Biochemist: The target is corrinoid adenosyltransferase from Bacteria candidate phyla, possibly one domain of it, and the binder is a nanobody. Each chain is numbered sequentially.
Target: MTSIVTKTGDAGMTGIIGGKRLSKTNPCFHACGTVDELNALIGVTLAEEHVPLHIREQLECTQHLLFQIGADLATPLESGFTLERMRPSQIEIVEEWICTLEESLPPITYFILPSGSRPGALLHQARTICRRAERWVVAFSQEENINKYIQIYLNRFSDYLFLAARKVNMENTALEMRALFSSS
Starting nanobody: QVQLVESGGGLVQAGGSLRLSCAASGRTDIIRNAGWFRQAPGKEREFVAAIRWLSGKPYYADSVKGRFTISRDNAKNTVYLQMNSLKPEDTAVYYCAAAGTLKRPLKLENYAYWGQGTQVTVSS

Predicted complex (target, then binder):
């Protein structure tokens, strides 16, 4: 058995599931790291007291799923390693959350600033990190055959985060500030 | 922004089959739901079937469940309605529709983009 602890990290190399050593700049590690960062920010959001119960429950459920996504990303399809992978049914679930939120929110006819109550602003920030995670997943998918449902989920989840931020701000009576485009 | 073009309508005997197609063009990236509605003479336009654009989850009116199948081809930006075991009551103009929201796919008011319609006539 060859030692995995070989100080290759000093040269910017590390390992993944399946024993392959890759550069720390590989899109896989960026994708996994950004998903981890998203999950941590959701945790920060959940530390706030004024997150409505239904959104709190959805975010808590999502934290478990983001761990699953991280493992799924680290285990390309050709690895032969068995694990629970992201499924189409989980995309259907977030689509129903979006449906419910859209039904309960007034339509927007303008761009809004990503601000408001503390948990609302944190959800806006989470949306931007989710979009960065999706970009890294796309980059990784160009190098390895990975589960296509991960990118689709992150795309939909960024839409959810936008609507959840609006809902949290509305329930906290925080104003949705319009973005101003000055020209004259 | 989104253009929808239906095809595949026609005359068919009861018990027969037809396949409707709806090709989407323009800003297809904004489509969240796509579906089919129908209107018989003297009746209100009614929901037939819809599909979530990205997940592929289908929705059906009770009157067509088990007989009609909605599907899509992402590469062609096309939605299909396979209609089997057709009945004279299925006679109507069939309209393709698309929505830029994930709001309830059964509700006509949630659809902003509409095709011009294609006639389906089922003879007894």
């Amino acid at each position: 058995m060859t030692s995995i602890v070989t100080k290759t990290g000093d040269a910017g190399m590390t390992g993944i599931i399946g024993g392959k050593r890759l550069s720390k700049t590989n899109p896989c590690f960026h994708a996994c790291g950004t998903v981890d960062e998203l999950n941590a920010l959701i945790g920060v959001t959940l530390a706030e007291e004024h997150v409505p119960l239904h959104i709190r429950e959805q975010l808590e459920c999502t934290q478990h799923l983001l761990f699953q996504i991280g493992a799924d990303l680290a285990t390309p399809l050709e690895s032969g390693f068995t694990l629970e992978r992201m499924r189409p049914s989980q995309i259907e679930i977030v689509e129903e959350w979006i449906c419910t939120l859209e039904e309960s929110l007034p339509p927007i006819t303008y761009f809004i600033l990503p601000s408001g109550s503390r948990p609302g602003a944190l959800l806006h920030q989470a949306r931007t990190i989710c979009r960065r995670a999706e970009r890294w997943v796309v980059a990784f998918s160009q190098e390895e055959n990975i589960n296509k449902y991960i990118q689709i989920y992150l795309n939909r989840f960024s839409d959810y985060l936008f609507l959840a931020a609006r809902k949290v701000n509305m329930e906290n009576t925080a104003l949705e500030m319009r973005a101003l485009f000055s020209s004259s | 922004q989104v253009q929808l073009v239906e095809s595949g309508g026609g005359l068919v005997q009861a018990g027969g089959s037809l396949r409707l197609s709806c090709a989407a063009s323009g800003r297809t990236d904004i489509i969240r739901n796509a579906g089919w509605f129908r209107q018989a003479p003297g009746k209100e336009r009614e929901f037939v079937a819809a599909i979530r654009w990205l997940s592929g989850k289908p929705y059906y009116a009770d009157s067509v469940k088990g007989r009609f199948t909605i599907s899509r081809d992402n590469a062609k930006n096309t939605v299909y309605l396979q209609m089997n075991s057709l009945k004279p009551e299925d006679t109507a103009v069939y309209y393709c529709a698309a929505a830029g929201t994930l709001k309830r796919p059964l509700k006509l008011e949630n659809y902003a983009y509409w095709g011009q319609g294609t006639q389906v006539t089922v003879s007894s």
The structures and the binding outcomes discussed here are all computed, so however plausible they look, none has been measured. First, what do S55G in CDR2 and T101G in CDR3 do together?

Structural biologist: The variant ranks far lower in silico than the starting design, which remains the current lead. In the lead, the binder's S55 sits against the target's I91 and hydrogen-bonds to E95, while T101 only grazes E102. The model no longer settles on a reliable placement, so there are no new contacts to compare. Glycine cannot replace serine's hydroxyl, which may matter, but the pair doesn't separate the two substitutions.

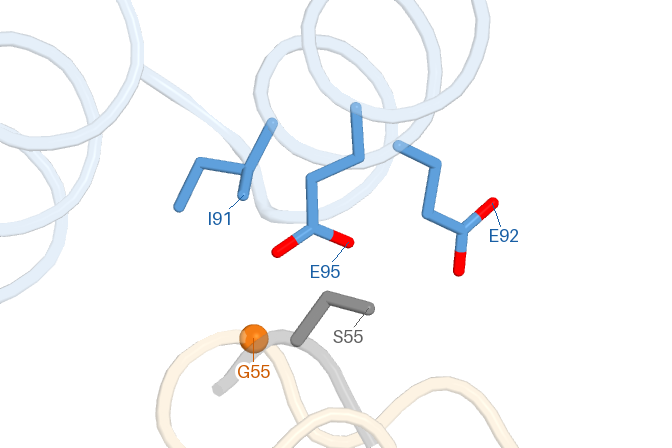
Close-up of S55G, with the old side chain in gray, the new one in orange and target residues I91, E92 and E95 in blue. The close-ups each come from a single predicted structure, whose polar contacts are dashed; some don't hold up in repeat predictions, and the text doesn't count them.

Biochemist: Take two neighbors in CDR3, then: L102P with K103N?

Structural biologist: That is a much poorer predicted binder than the current lead, and neither substitution is kept. The binder's L102 rests on the target's E95 and I98, and its backbone hydrogen-bonds to E102. K103 lies along E102 and E103. The variant has no dependable predicted pose. Proline restricts the backbone and asparagine gives up lysine's positive charge beside two acids; either could contribute.

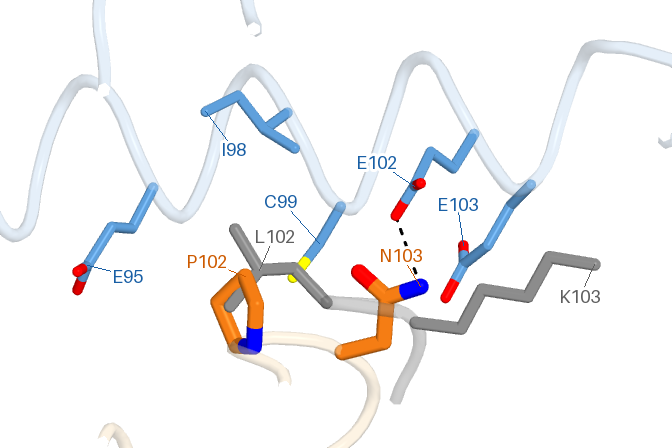
Close-up of L102P and K103N, with target residues E95, I98, C99, E102 and E103.

Biochemist: What if L102P comes with K103S instead, plus L54D in CDR2?

Structural biologist: The variant underperforms the current lead in silico by a wide margin, so the starting design still stands. The binder's L54 touches the target's I152 and R156, and aspartate would put a charge where a nonpolar side chain meets I152. Again the prediction gives no trustworthy interface. Proline at 102 and the loss of lysine at 103 recur here, but three simultaneous changes leave the cause open.

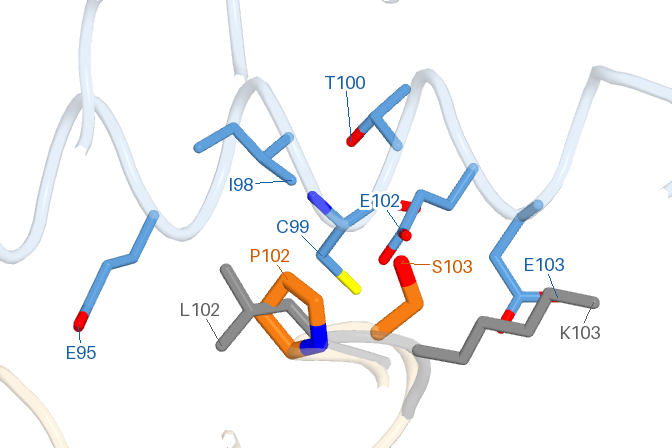
Close-up of L102P and K103S, the variant laid onto the earlier design's pose, with target residues E95, I98, C99, T100, E102 and E103.

Biochemist: And R52G in CDR2, with K103Y and N110A in CDR3?

Structural biologist: Far lower in the ranking, so none of the three is carried forward. In the current lead, the binder's R52 lies against the target's E95 and forms a salt bridge with E96, K103 lines E102 and E103, and N110 makes slight contact with E103. The variant's binding mode can't be predicted with confidence. Two positive charges disappear opposite acidic residues, a plausible reason, though no single substitution is isolated.

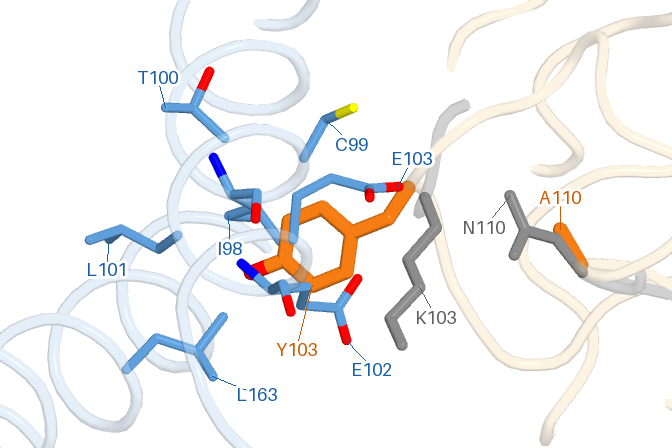
Close-up of K103Y and N110A, the variant laid onto the earlier design's pose, with target residues I98, C99, T100, L101, E102, E103 and L163.

Biochemist: Consider I31Q in CDR1 together with L102M in CDR3.

Structural biologist: This one outperforms the starting design in silico and becomes the current lead, carrying both substitutions. The binder's M102 keeps everything L102 had: the target's E95 and I98, and the backbone hydrogen bond to E102. Residue 31 has no steady target contact before or after. Elsewhere, S55 adds a backbone hydrogen bond to E95, and R104 gains a salt bridge with E96 and contact with C99. Methionine is flexible and nonpolar, which may suit the spot, but the pair shares the credit.

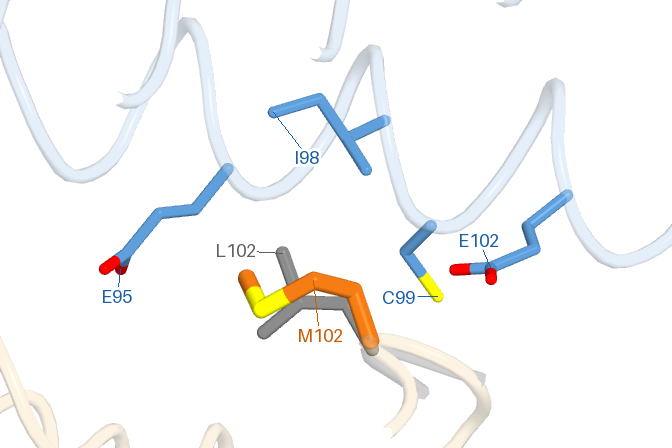
Close-up of L102M, with target residues E95, I98, C99 and E102.

Biochemist: On that lead, how do R32Y in CDR1 and L54D and K57H in CDR2 fare as a set?

Structural biologist: As a set, they make a far poorer predicted binder, and the lead is unchanged. The binder's R32 sits close to the target's R156, a like charge, but also forms a salt bridge with D159. L54 contacts I152 and R156; K57 lies on E92 and pairs with E96. No reliable pose emerges. Aspartate brings charge to a nonpolar contact and histidine is usually a weaker positive charge than lysine, so there are several suspects.

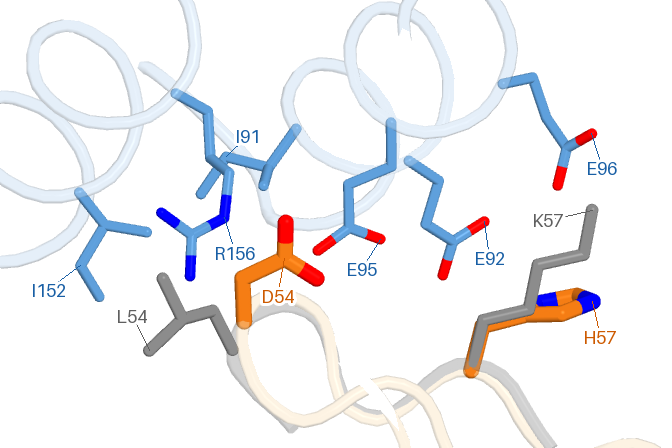
Close-up of L54D and K57H, the variant laid onto the earlier design's pose, with target residues I91, E92, E95, E96, I152 and R156.

Biochemist: Then R32Y by itself?

Structural biologist: It ranks level with the current lead, which therefore stays in place. The binder's Y32 makes only slight contact with the target's R156 and D159, and the salt bridge to D159 is gone. In exchange, Q31 makes a backbone hydrogen bond to R156 and M102 reaches R156 too. Removing a positive charge near R156 may offset the lost salt bridge. So R32Y alone doesn't account for the previous variant's collapse.

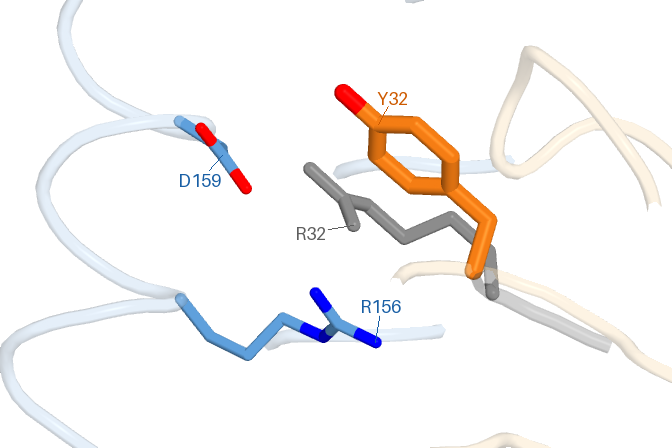
Close-up of R32Y, with target residues R156 and D159.

Biochemist: Back in CDR3, what about M102Y?

Structural biologist: The variant ranks far below the current lead, and M102 stays. Yet the binder's Y102 keeps the contacts with the target's E95 and I98 and the backbone hydrogen bond to E102, and adds contact and a hydrogen bond with R156. The costs are R32's contact with R156 and S55's backbone hydrogen bond to E95. That tally doesn't explain so large a drop; the bulk of a rigid ring is one possibility.

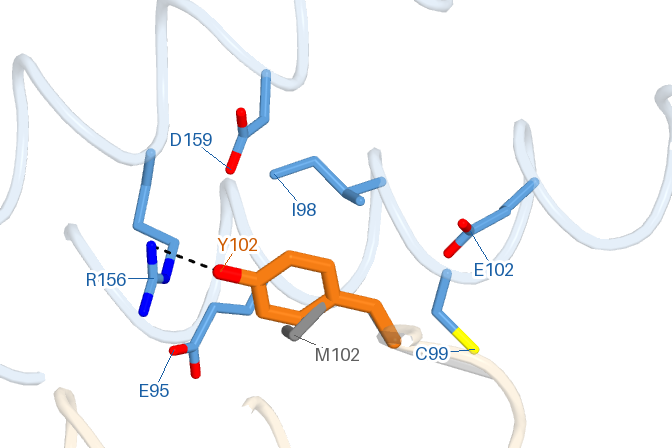
Close-up of M102Y, with target residues E95, I98, C99, E102, R156 and D159.

Biochemist: And a different aromatic there, M102W?

Structural biologist: Also a far poorer predicted binder, so methionine remains in the lead. Here the model can't place the binder convincingly, and the fate of M102's contacts with the target's E95, I98 and E102 is unknown. As with tyrosine, a large, rigid aromatic may be hard to fit where flexible methionine is accepted.

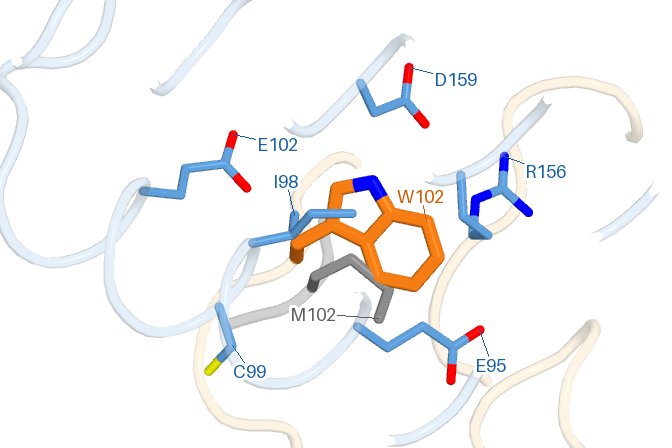
Close-up of M102W, with target residues E95, I98, C99, E102, R156 and D159.

Biochemist: In CDR2, try R52H.

Structural biologist: It underperforms the current lead heavily in silico and isn't adopted. The binder's R52 touches the target's E95 and bridges to E96; H52 instead touches E92 and hydrogen-bonds to E95. The whole pose shifts: R32 takes up contact with E95 and a salt bridge with E96, L54 gains I91, and both lose R156. Histidine is shorter and mostly uncharged at neutral pH, so it probably can't do arginine's job between these acids.

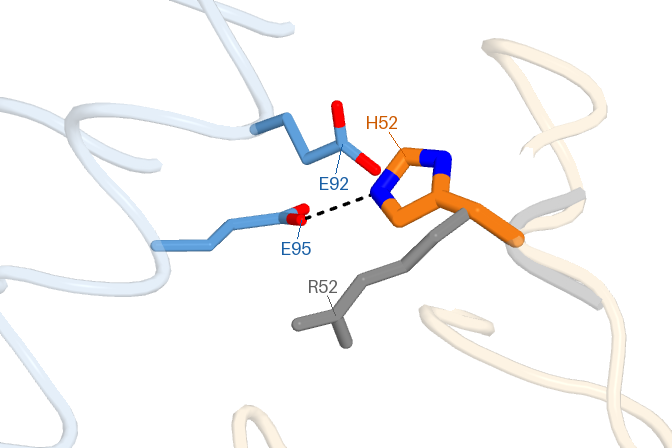
Close-up of R52H, the old binder laid onto the new pose, with target residues E92 and E95.

Biochemist: Three in a row in CDR3: M102L, K103R and R104N?

Structural biologist: The variant ranks lower than the current lead, though it doesn't collapse, and nothing is carried over. The binder's L102 matches M102's contacts. R103 still lies on the target's E102 and E103, and adds a backbone hydrogen bond to E102 and side-chain hydrogen bonds to the backbone of E102 and L105. N104 keeps only the backbone hydrogen bond to E103, losing the salt bridge with E96 and the contacts with C99 and E103. S55 loses its backbone hydrogen bond to E95. With gains and losses mixed, the contacts don't single out a cause.

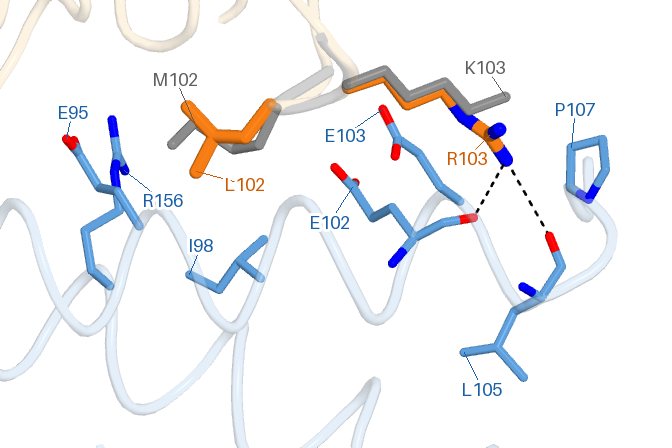
Close-up of M102L and K103R, with target residues E95, I98, E102, E103, L105, P107 and R156.

Biochemist: How about T101Y with M102L?

Structural biologist: Much lower in the ranking; the lead holds. The binder's T101 only brushes the target's E102, while M102 contacts E95 and I98. No confident interface comes out of the prediction. Leucine at 102 is tolerated in the starting design, so the bulkier tyrosine draws suspicion, but this variant doesn't test it alone.

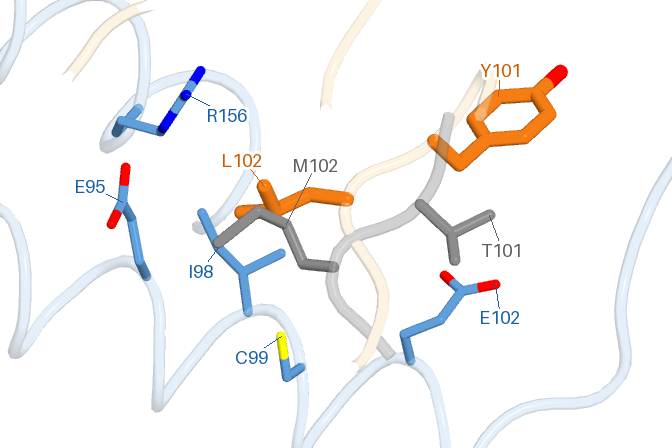
Close-up of M102L and T101Y, with target residues E95, I98, C99, E102 and R156.

Biochemist: And T101V with K103Y?

Structural biologist: Another far poorer predicted binder, leaving the current lead as it is. The binder's K103 lies along the target's E102 and E103, and tyrosine has no positive charge to offer them. The pose is again too uncertain to read. That loss of charge is a reasonable suspect, with valine's part unresolved.

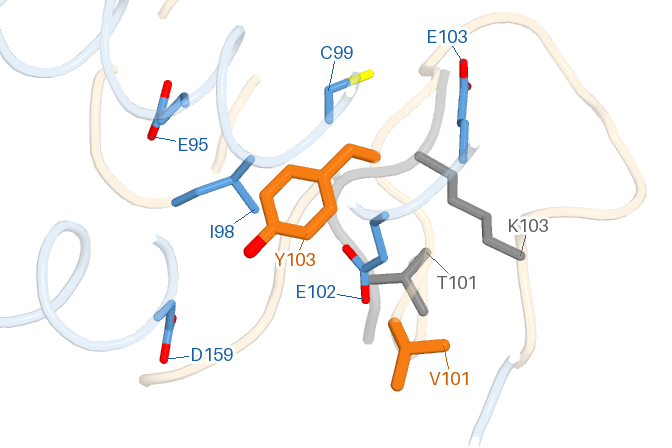
Close-up of K103Y and T101V, the variant laid onto the earlier design's pose, with target residues E95, I98, C99, E102, E103 and D159.

Biochemist: Return to CDR1 and reverse the charge: R32E?

Structural biologist: It ranks far lower in silico, so R32 stays. On paper the swap looks sensible: the binder's E32 forms a salt bridge with the target's R156, and M102 also reaches R156. But R32's salt bridge with D159 is lost, and a negative charge near that aspartate is probably unwelcome. One attractive pairing doesn't secure a good prediction.

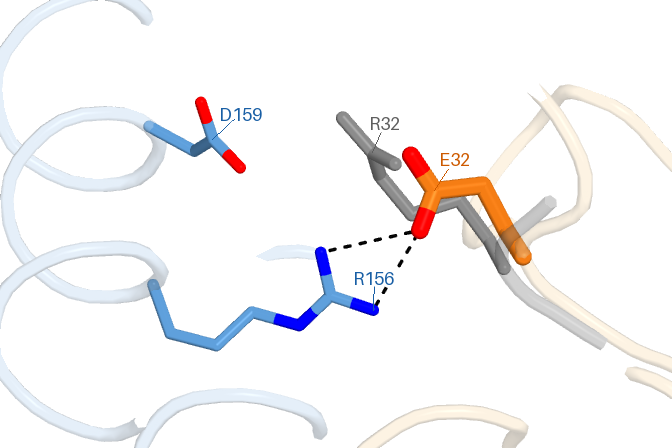
Close-up of R32E, with target residues R156 and D159.

Biochemist: Now R32Q in CDR1, with G100A and R104S in CDR3.

Structural biologist: The trio outperforms the current lead in silico and replaces it, with all three substitutions kept. The binder's Q32 hydrogen-bonds to the target's R156, and M102 now touches R156. Residue 100 has no steady target contact in either version. S104 keeps the backbone hydrogen bond to E103 but gives up arginine's salt bridge with E96 and its contacts with C99 and E103. A neutral, polar side chain may sit more easily beside R156 than arginine, though the gain belongs to the set.

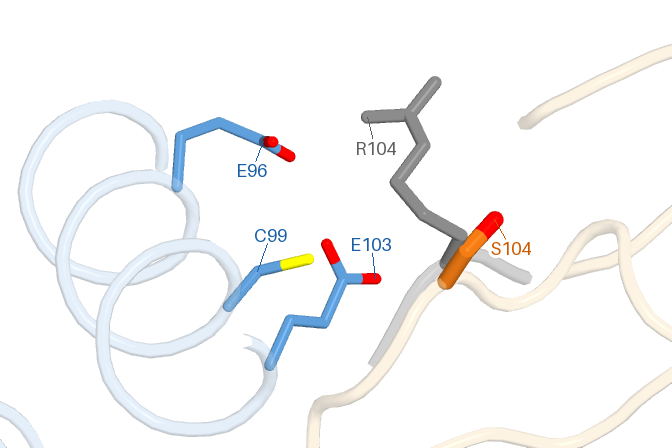
Close-up of R104S, with target residues E96, C99 and E103.

Biochemist: On the new lead, L54V in CDR2?

Structural biologist: A better predicted binder, and V54 joins the lead. The binder's V54 still touches the target's R156 but no longer I152. Fewer contacts don't explain a gain; perhaps the smaller nonpolar side chain simply fits better. As a single substitution, it does earn the credit.

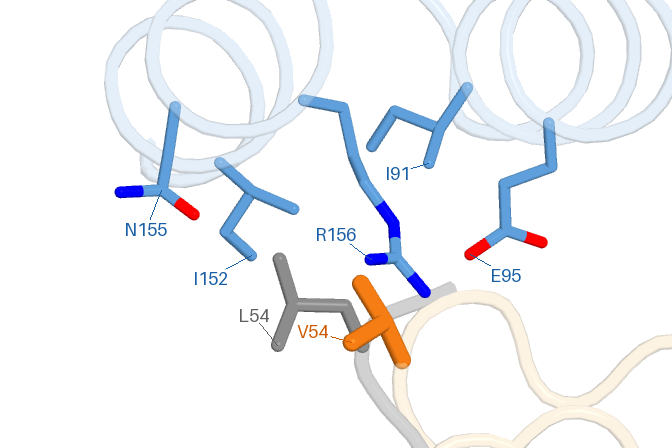
Close-up of L54V, with target residues I91, E95, I152, N155 and R156.

Biochemist: What of R52E in CDR2 plus T101D in CDR3?

Structural biologist: The variant falls far below the current lead, and both substitutions are dropped. The binder's R52 serves the target's E95 and E96, so glutamate would set like charges against each other; T101D likewise puts an acid near E102. No trustworthy pose results. Repulsion is the likely reason, but the two contributions can't be split.

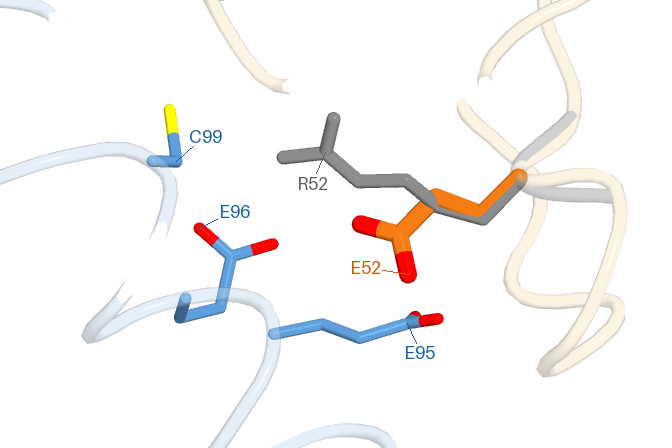
Close-up of R52E, the variant laid onto the earlier design's pose, with target residues E95, E96 and C99.

Biochemist: And S104L in CDR3?

Structural biologist: It ranks far lower than the current lead, so S104 is retained. The binder's L104 keeps the backbone hydrogen bond to the target's E103 and even adds contacts with C99 and E103. The contacts therefore don't account for the drop; a larger, greasy side chain beside an acid may be a poor match.

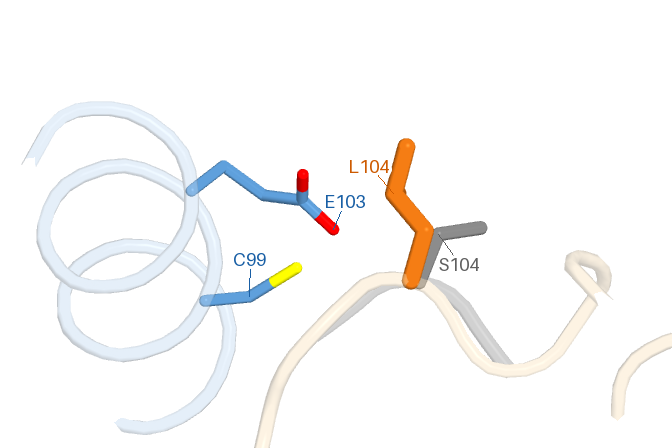
Close-up of S104L, with target residues C99 and E103.

Biochemist: Which design ends up best overall?

Structural biologist: The lead that took in L54V. It carries I31Q, R32Q, L54V, G100A, L102M and R104S, and it ranks far higher in silico than the starting nanobody, with a confidently predicted interface.
Best design: QVQLVESGGGLVQAGGSLRLSCAASGRTDIQQNAGWFRQAPGKEREFVAAIRWVSGKPYYADSVKGRFTISRDNAKNTVYLQMNSLKPEDTAVYYCAAAATMKSPLKLENYAYWGQGTQVTVSS

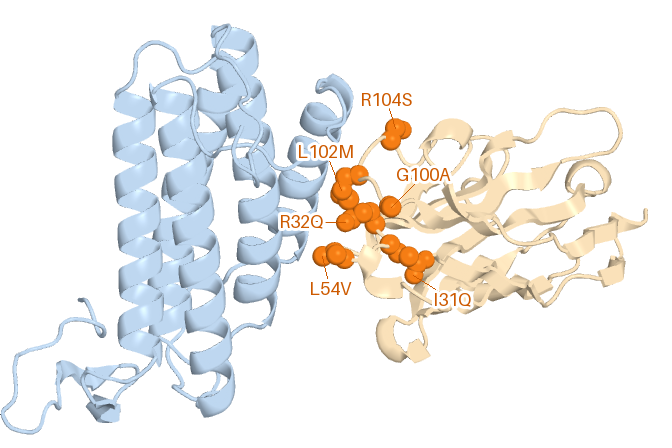
The whole final complex, with the target in pale blue, the binder in pale orange and the side chains that differ from the start as orange spheres.

Biochemist: So what does this target want from a binder?

Structural biologist: The predictions favor positive charge against its acidic helical surface. The binder's R52 answers the target's E95 and E96: histidine alone fails there, and glycine and glutamate fail in combinations. K57 pairs with E96 beside E92, and K103 lies along E102 and E103. Keeping both lysines is prudent, though K57 is tested only in a set, and K103 never alone; arginine at 103 keeps the contacts in a variant that ranks lower.

Near the target's R156, position 32 favors a neutral side chain or arginine over glutamate. Glutamine hydrogen-bonds there, but its benefit isn't isolated. Position 54 favors a small nonpolar side chain, with valine ahead of leucine; aspartate appears only in failing sets.

At 102, a flexible nonpolar side chain such as methionine reaches the target's E95, I98 and R156. Leucine is workable, tyrosine and tryptophan are best avoided, and proline is a risk seen only in combinations. At 104, serine suffices with its backbone hydrogen bond to E103, and leucine is disfavored. S55 is worth keeping for its hydrogen bond to E95, as is Y59 for its bond to E96, though S55 is changed only alongside T101 and Y59 is never tested. Above all, added contacts alone don't guarantee a better prediction, as M102Y, R32E and S104L all show.